Variants of a minibinder against a cyclin-dependent kinases regulatory subunit

The target is the cyclin-dependent kinases regulatory subunit from Fungi incertae sedis.

Target sequence: MSNSDQRAEDIAAHREEIYYSSRYSDDENEYRHVTLPKQIARWVPEGRLMSEEEWRDLGVQQSAGWEHYMIHAPEPHILLFRREKDYQLKYPNGKPKQSTSSTTTATKAGAVGGLAG

Starting binder sequence: SDKAARREIKNYIKEVDKRMASAGLGKKTIREFIHYIRQFFDIAEDVKGKSGKELKKLRKQFDKLAVKLEKELEKKIKEENQ

In silico complex, binder last:
């Protein structure tokens, strides 16, 4: 089995174990930490930050605008993410040339779930 | 069972994260608690395939760690409210 096959297999088998923290913020940014199970963590590049394509390729699924901005040296498999505060309001379709996709927030037209009461 | 124990641990981690965010703790303070989050994940991994005595031992480890975290977290929340 090749490394690429093993990688895909590890991600497929363990992506449901990826943990996404609640968001927290300061005046300028919001933050989140994402914890990878060991079977996925083995595929994280050592000593460098990942691009959006790279961490999405590991199975991390979150809305647009998140940046892998810091390595937490004691636990490098816990990924630290940062995003501009109010990003989804400022860039409902994502930033030009920096976003691979946009995540549509609920709109008034999409409020059907709010009527399910 | 190991499935029920793992679910309980993961639910606890999720609750802790929600409490930190709801208390308005800053990013630096939350990073200080990441080592607790890691240790709970380690226990959840160690639970896989375990039964009987080993689960009881891991339960004791979880309870001890949770008491320690709860004490430190309440201290930090009080400090942030001052």
């Amino acid at each position: 089995m090749s490394n690429s096959d093993q990688r895909a297999e590890d991600i497929a088998a363990h992506r449901e174990e990826i943990y996404y923290s609640s968001r927290y913020s300061d005046d300028e940014n919001e933050y989140r930490h994402v914890t990878l199970p060991k079977q996925i963590a083995r595929w994280v590049p050592e000593g460098r930050l990942m691009s959006e394509e790279e961490w999405r390729d590991l199975g991390v699924q979150q809305s647009a605008g998140w940046e892998h901005y810091m390595i937490h040296a004691p636990e490098p498999h816990i990924l630290l993410f940062r995003r501009e505060k109010d990003y989804q309001l400022k860039y409902p379709n994502g930033k030009p040339k920096q976003s691979t996709s946009s995540t549509t927030t609920a709109t008034k037209a999409g409020a059907v779930g709010g009527l399910a009461g | 069972s190991d499935k029920a124990a793992r679910r309980e641990i993961k639910n606890y981690i999720k609750e802790v994260d929600k409490r930190m965010a709801s208390a308005g703790l800053g990013k630096k303070t939350i990073r200080e608690f990441i080592h607790y989050i890691r240790q709970f994940f380690d226990i959840a991994e160690d639970v896989k395939g375990k039964s009987g005595k080993e689960l009881k031992k891991l339960r004791k480890q979880f309870d001890k760690l949770a008491v320690k975290l709860e004490k430190e977290l309440e201290k930090k929340i009080k400090e942030e409210n001052q």

Nothing here has been measured, and all structures and effects on binding are computed predictions.

In the first trial, the binder with F41S is predicted to underperform the starting design, which remains the incumbent. F41, on the binder's second helix, lies against target Y19 and T35, whereas the serine variant cannot be placed reliably on the target. Serine is probably too small and polar to cover the surface that the phenyl ring buries.

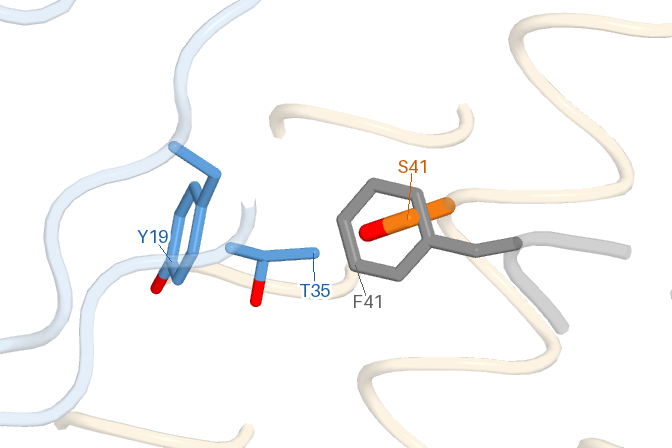
Binder edit F41S beside target Y19 and T35, with the old side chain in gray, the new one in orange and target residues in blue. Only one of the repeated predictions is pictured each time, with dashes for its possible hydrogen bonds; the text follows the consensus of the predictions, so the two can differ.

The second trial concerns I13L+I34Q, and the predicted verdict is a severely impaired binder. In the incumbent, I13 on the first helix meets target Y19, and I34 on the second meets target I78. The variant has no dependable binding geometry. Burying a polar amide against target I78 is a plausible cost, but its share cannot be separated from that of the reshaped side chain at binder position 13.

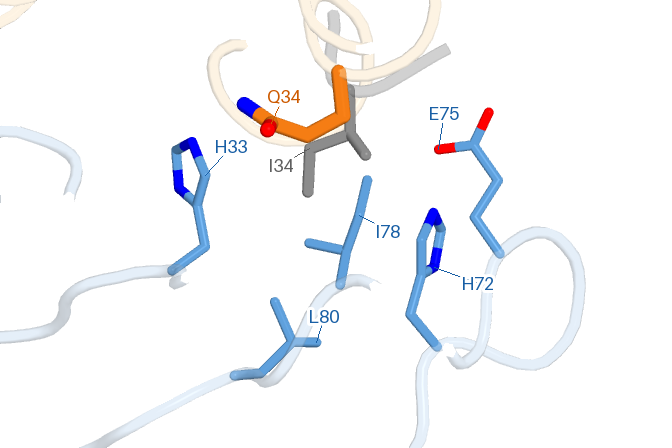
Binder edit I34Q among target H33, H72, E75, I78 and L80.

For R38H+F41A, the computed outcome is strongly negative for binding. The pair replaces the binder arginine that rests on target E75 and H77 and removes the ring that covers target Y19 and T35. The new contacts are uncertain. Loss of the ring would agree with the result for F41S, although the histidine may also contribute.

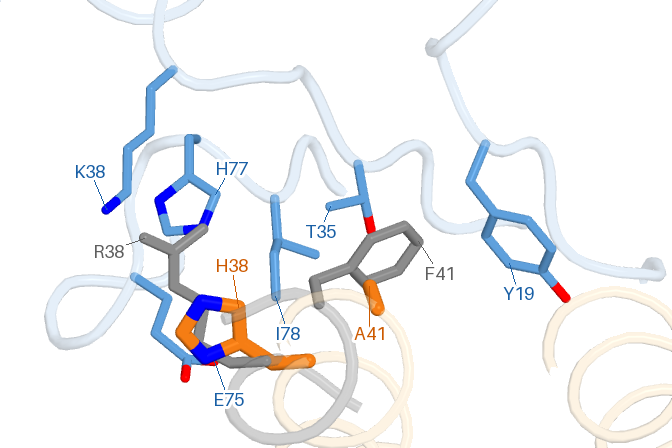
Binder edits R38H+F41A with target Y19, T35, E75 and H77.

Following K14V+A21Y, predicted affinity falls far below that of the incumbent. Both sites lie on the binder's first helix, where K14 leans on target Y19 and A21 just reaches target S22 and R23. No convincing complex emerges for the variant. Tyrosine may be too large for the space, and valine offers less reach and lower helix propensity than lysine, so either edit could be responsible.

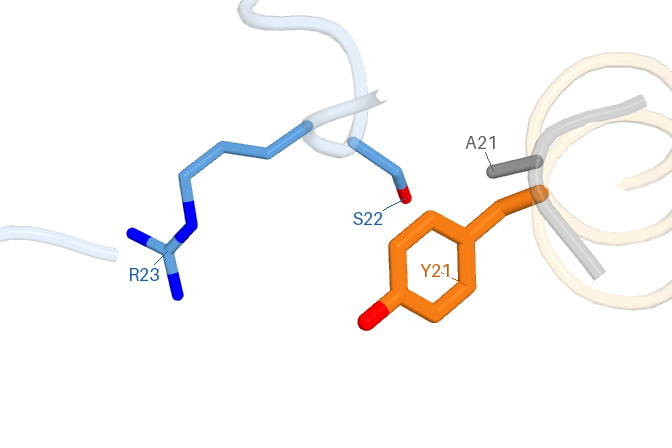
Binder edit A21Y next to target S22 and R23.

The binder with D17M+R38H is expected to bind far more weakly than the incumbent. D17, on its first helix, forms a hydrogen bond to target Y19 and sits against target Y19 and S21, while binder R38 meets target E75 and H77. The variant's placement is unresolved. Methionine is a poor substitute for a hydrogen-bonding carboxylate, but the effect of R38H is again entangled with that of its partner.

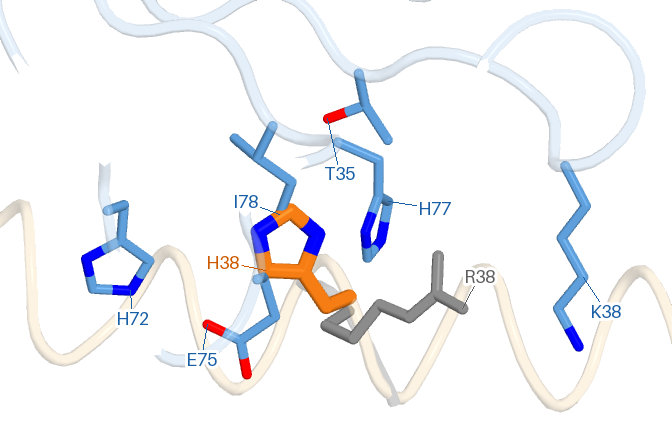
Binder edit R38H, superimposed on the incumbent's pose, near target H72, E75, H77 and I78.

The next trial is I34W, and the prediction is an impaired binder. The binder's isoleucine fits against target I78, and with tryptophan there is no trustworthy docked structure. Since both residues are hydrophobic, the loss suggests a site of limited volume that cannot readily admit a broad, rigid indole.

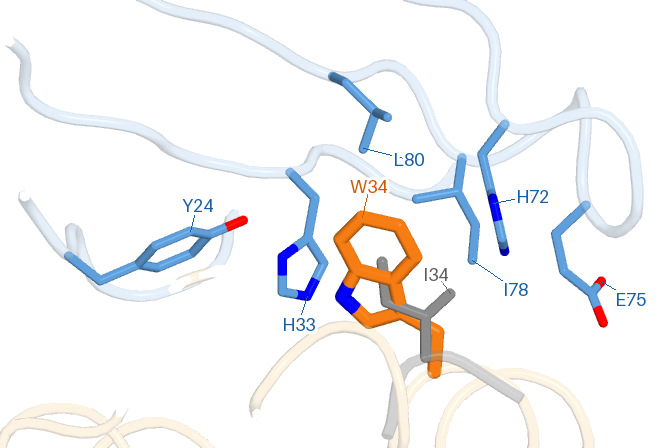
Binder edit I34W surrounded by target Y24, H33, H72, I78 and L80.

Computed against the incumbent, D17K is strongly unfavorable for binding. The variant settles into no definite position, but this single edit does isolate the importance of binder D17. A short hydrogen-bond acceptor suits the hydroxyl of target Y19, and a long, positively charged donor presumably cannot take over that role.

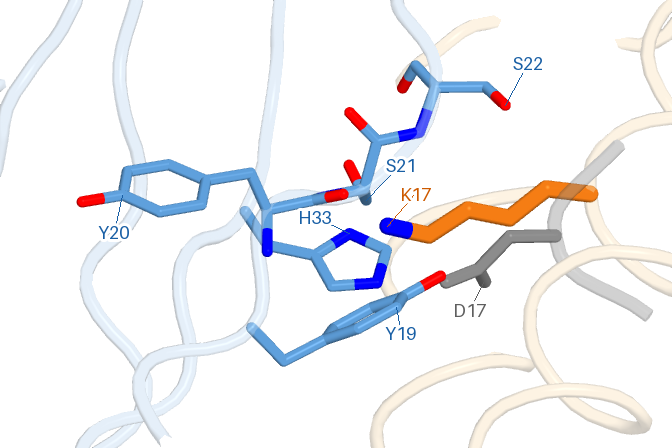
Binder edit D17K, overlaid on the incumbent's pose, with target Y19, S21 and H33.

With K18G+K27P, predicted affinity increases greatly, and both edits pass into the new incumbent. Binder position 18, on the first helix, only grazes target S22 before and after. On the second helix, P27 keeps the lysine's packing against target Y24 and Y31 but gives up its salt bridge to target D26. Elsewhere, binder D17 gains a hydrogen bond to target H33, and binder R31 gains one to target Y69. Proline sits well against aromatic rings and is tolerated near the start of a helix, and the new bonds suggest a slight reseating of the binder. Neither edit, however, can be credited alone.

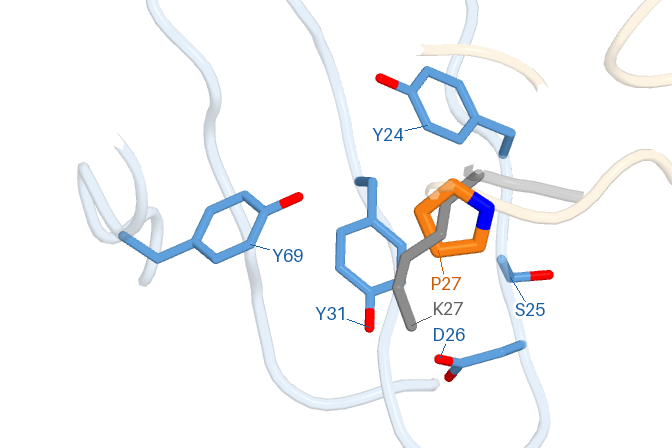
Binder edit K27P facing target Y24, D26, Y31 and Y69.

The binder with E45D is predicted to match the incumbent, and the edit is not kept. E45, on the binder's second helix, lies near the like charge of target E17, whereas the shorter aspartate makes only glancing contact with target K38. The negative charge remains, and side-chain length appears to matter little at this edge of the interface.

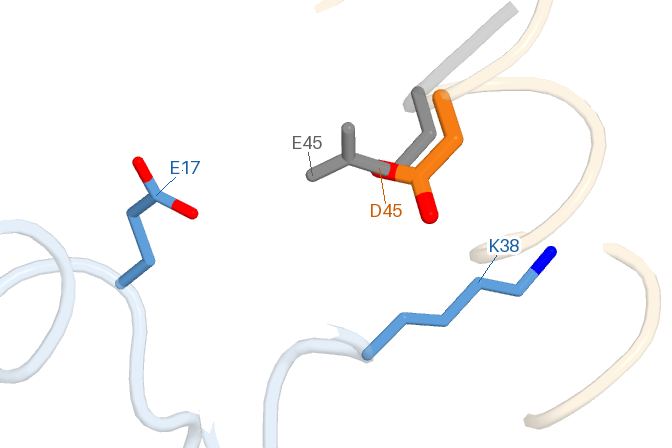
Binder edit E45D with target E17 and K38.

For D17E+A21T, the modelled verdict is a much poorer binder. In the incumbent, D17 bonds to target Y19 and H33, and A21 now rests against target Y24. The variant's contacts cannot be assigned. Glutamate preserves the charge but may overreach the hydrogen-bonding geometry, while branched threonine may crowd the target's Y24 ring, and the trial does not distinguish these explanations.

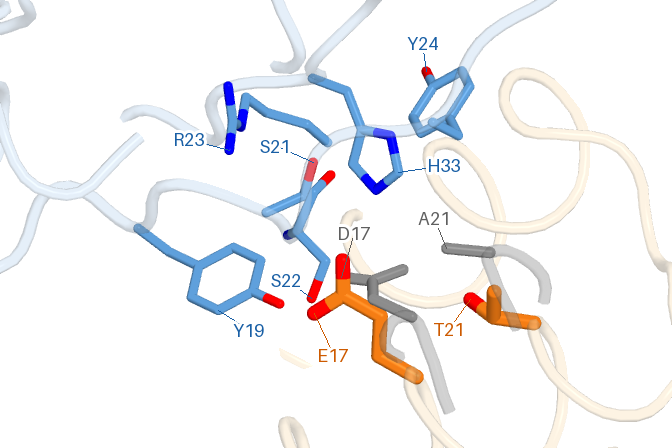
Binder edits D17E+A21T, superimposed on the incumbent's pose, beside target Y19, S21, Y24 and H33.

The computed effect of A21E is strongly negative for binding. The edit replaces the binder's methyl group against target Y24 with a larger, charged side chain, and no reliable complex results. Together with the paired trials containing tyrosine and threonine, this suggests that the first helix approaches the target loop too closely here to accept much more than alanine.

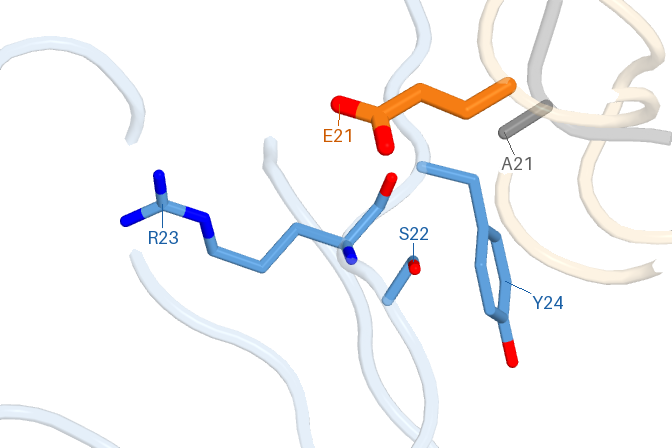
Binder edit A21E alongside target S22, R23 and Y24.

After L25F+I34V, expected affinity drops sharply relative to the incumbent. L25, in a binder loop, brushes target Y24, and binder I34 lies against target H72 and I78. The variant lacks a well-defined bound arrangement. Valine could leave its site underfilled, or phenylalanine could disturb the loop, and the two effects may coexist.

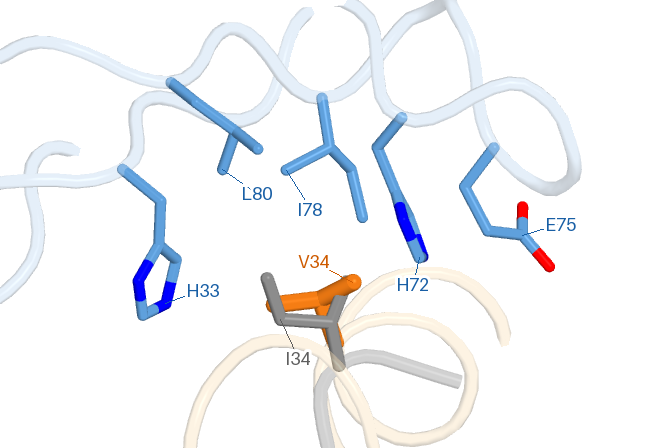
Binder edit I34V among target H33, H72, E75, I78 and L80.

The binder with G18E is predicted to fall far short of the incumbent. Its G18 has only marginal contact with target S22, and the glutamate variant cannot be positioned with confidence. So slight a contact does not explain so large a loss.

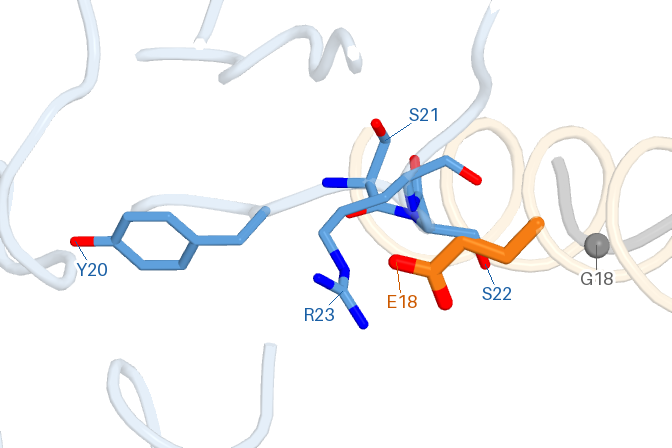
Binder edit G18E, overlaid on the incumbent's pose, near target Y20, S21, S22 and R23.

The following trial is R38A, and the predicted verdict is an improved binder, which becomes the incumbent. The binder's arginine packs against target E75 and H77 and forms a salt bridge with E75, whereas alanine retains only the packing against E75. Binder H35, however, now lies against that glutamate and hydrogen-bonds to it. Removing a long, flexible side chain may give the histidine access, so a salt bridge need not be the best use of a charged target residue.

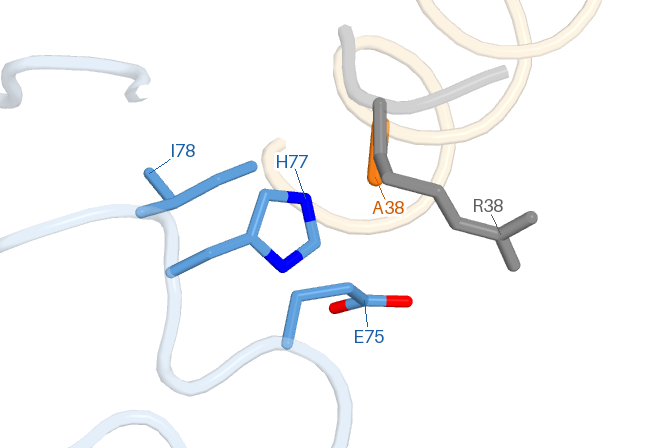
Binder edit R38A opposite target E75, H77 and I78.

Computed against this incumbent, I34L is positive for binding and is carried forward. Leucine touches the same target residues as isoleucine, namely H33, H72 and I78. Meanwhile, binder H35 loses its hydrogen bond and packing with target E75, and binder E45 loses its packing against target K38, so the contacts alone do not account for the gain. Leucine branches farther from the backbone and favors helices, which may give a better fit at unchanged volume. The H35 bond is apparently dispensable.

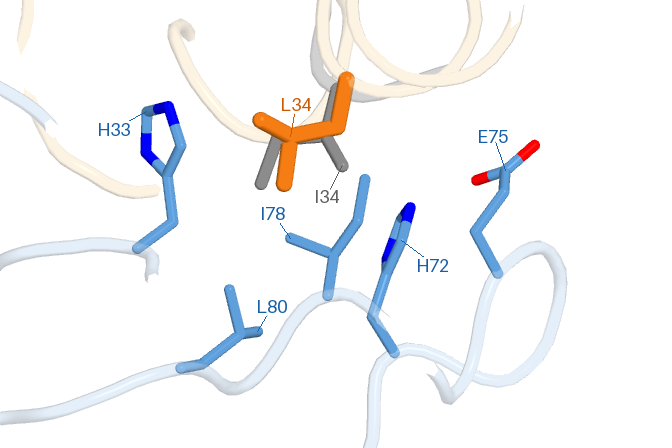
Binder edit I34L with target H33, H72, E75, I78 and L80.

Following K75R, predicted affinity is maintained, and the incumbent stands. This position lies on the binder's third helix, and neither lysine nor arginine makes lasting contact with the target. A neutral result is reasonable for an exchange that preserves charge away from the interface.

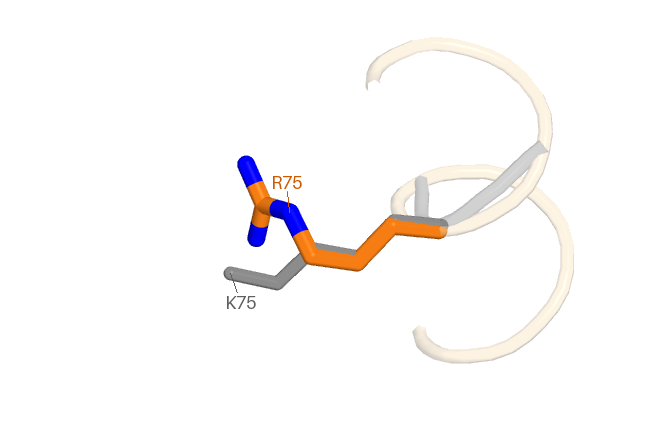
Binder edit K75R, with no target residue near enough to be drawn.

The binder with I30V is modelled as roughly equal to the incumbent, which keeps its isoleucine. Either side chain reaches from the second helix to target Y24, and in the variant binder I37 also meets target H33. The smaller hydrophobic residue seems sufficient, perhaps with some compensation from the added contact.

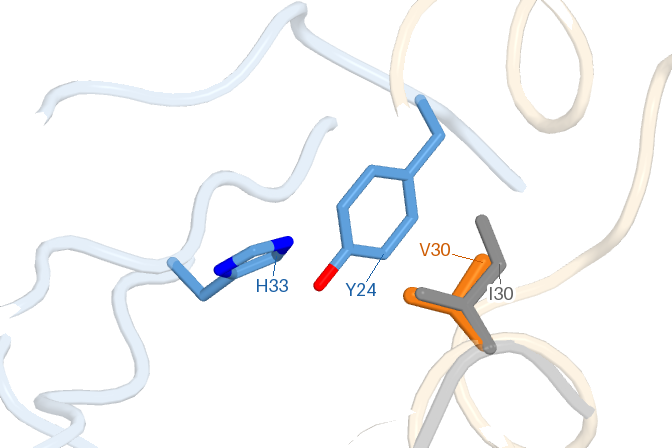
Binder edit I30V beside target Y24 and H33.

G18E is then tried on the incumbent that carries I34L+R38A, and the prediction is an equivalent binder, so glycine stays. Both residues merely skim target S22. The contrast with the earlier large loss indicates that the effect depends on the rest of the binder. A better-seated second helix may make the glutamate tolerable, although the local contacts do not show how.

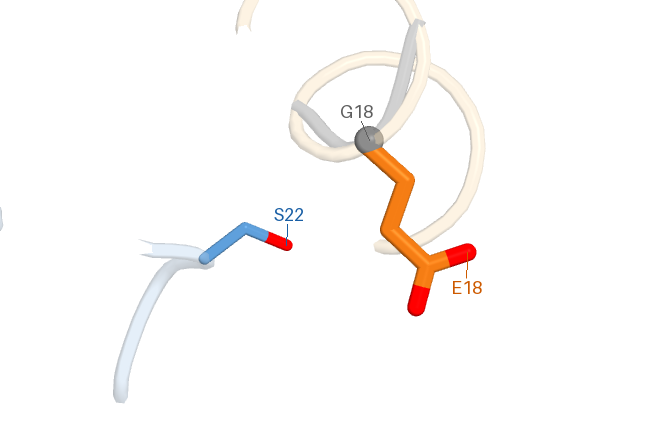
Binder edit G18E next to target S22.

For P27E, the computed outcome is flat for binding, and the edit is not adopted. Glutamate preserves the binder's packing against target Y24 and Y31 and adds packing and a hydrogen bond with target Y69. These additions may be offset by the cost of desolvating a carboxylate or losing proline's rigidity. Proline itself thus appears inessential in this background.

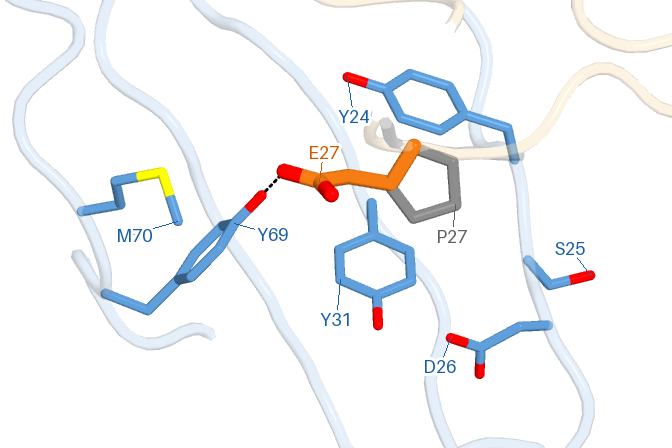
Binder edit P27E facing target Y24, D26, Y31 and Y69.

The best design overall carries K18G+K27P+I34L+R38A. It is predicted to bind far better than the starting design, and its interface is modelled with confidence.

Final binder sequence: SDKAARREIKNYIKEVDGRMASAGLGPKTIREFLHYIAQFFDIAEDVKGKSGKELKKLRKQFDKLAVKLEKELEKKIKEENQ

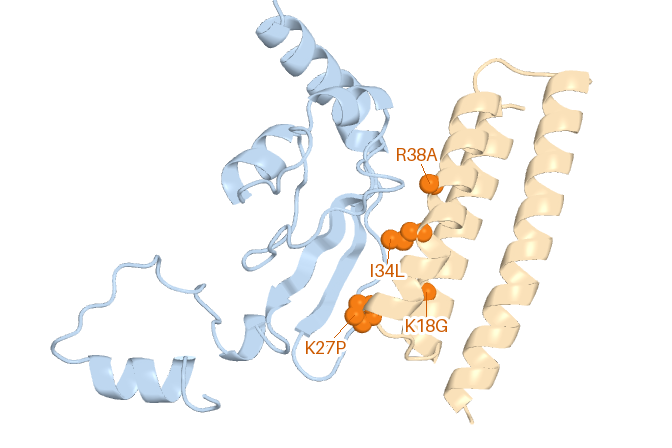
The whole final complex, with the target in pale blue, the binder in pale orange and side chains that differ from the start as orange spheres.

Against this target, the predictions favor a binder whose first two helices combine closely fitted nonpolar packing with well-placed hydrogen bonds. On the first helix, I13 covers target Y19, the short carboxylate of D17 bonds to target Y19 and H33, and position 21 is best left as alanine. On the second, F41 supplies an aromatic ring for target Y19 and T35, and position 34 calls for a medium aliphatic side chain against target H33, H72 and I78, with leucine the best of those tried. Alanine is preferred to arginine at binder position 38, opposite target E75. Binder R31 bonds to target Y69 and lies against target M70 and L80, and binder K48 forms a salt bridge with target E17, although no trial varies either.

The predictions allow more freedom around target Y24, where binder position 27 accepts proline or glutamate and position 30 isoleucine or valine. Glycine is a safer choice than glutamate at binder position 18. The changes they most clearly advise against are reversing the charge of the binder's D17, placing a larger, charged residue at position 21, enlarging position 34 to tryptophan and removing the ring of F41.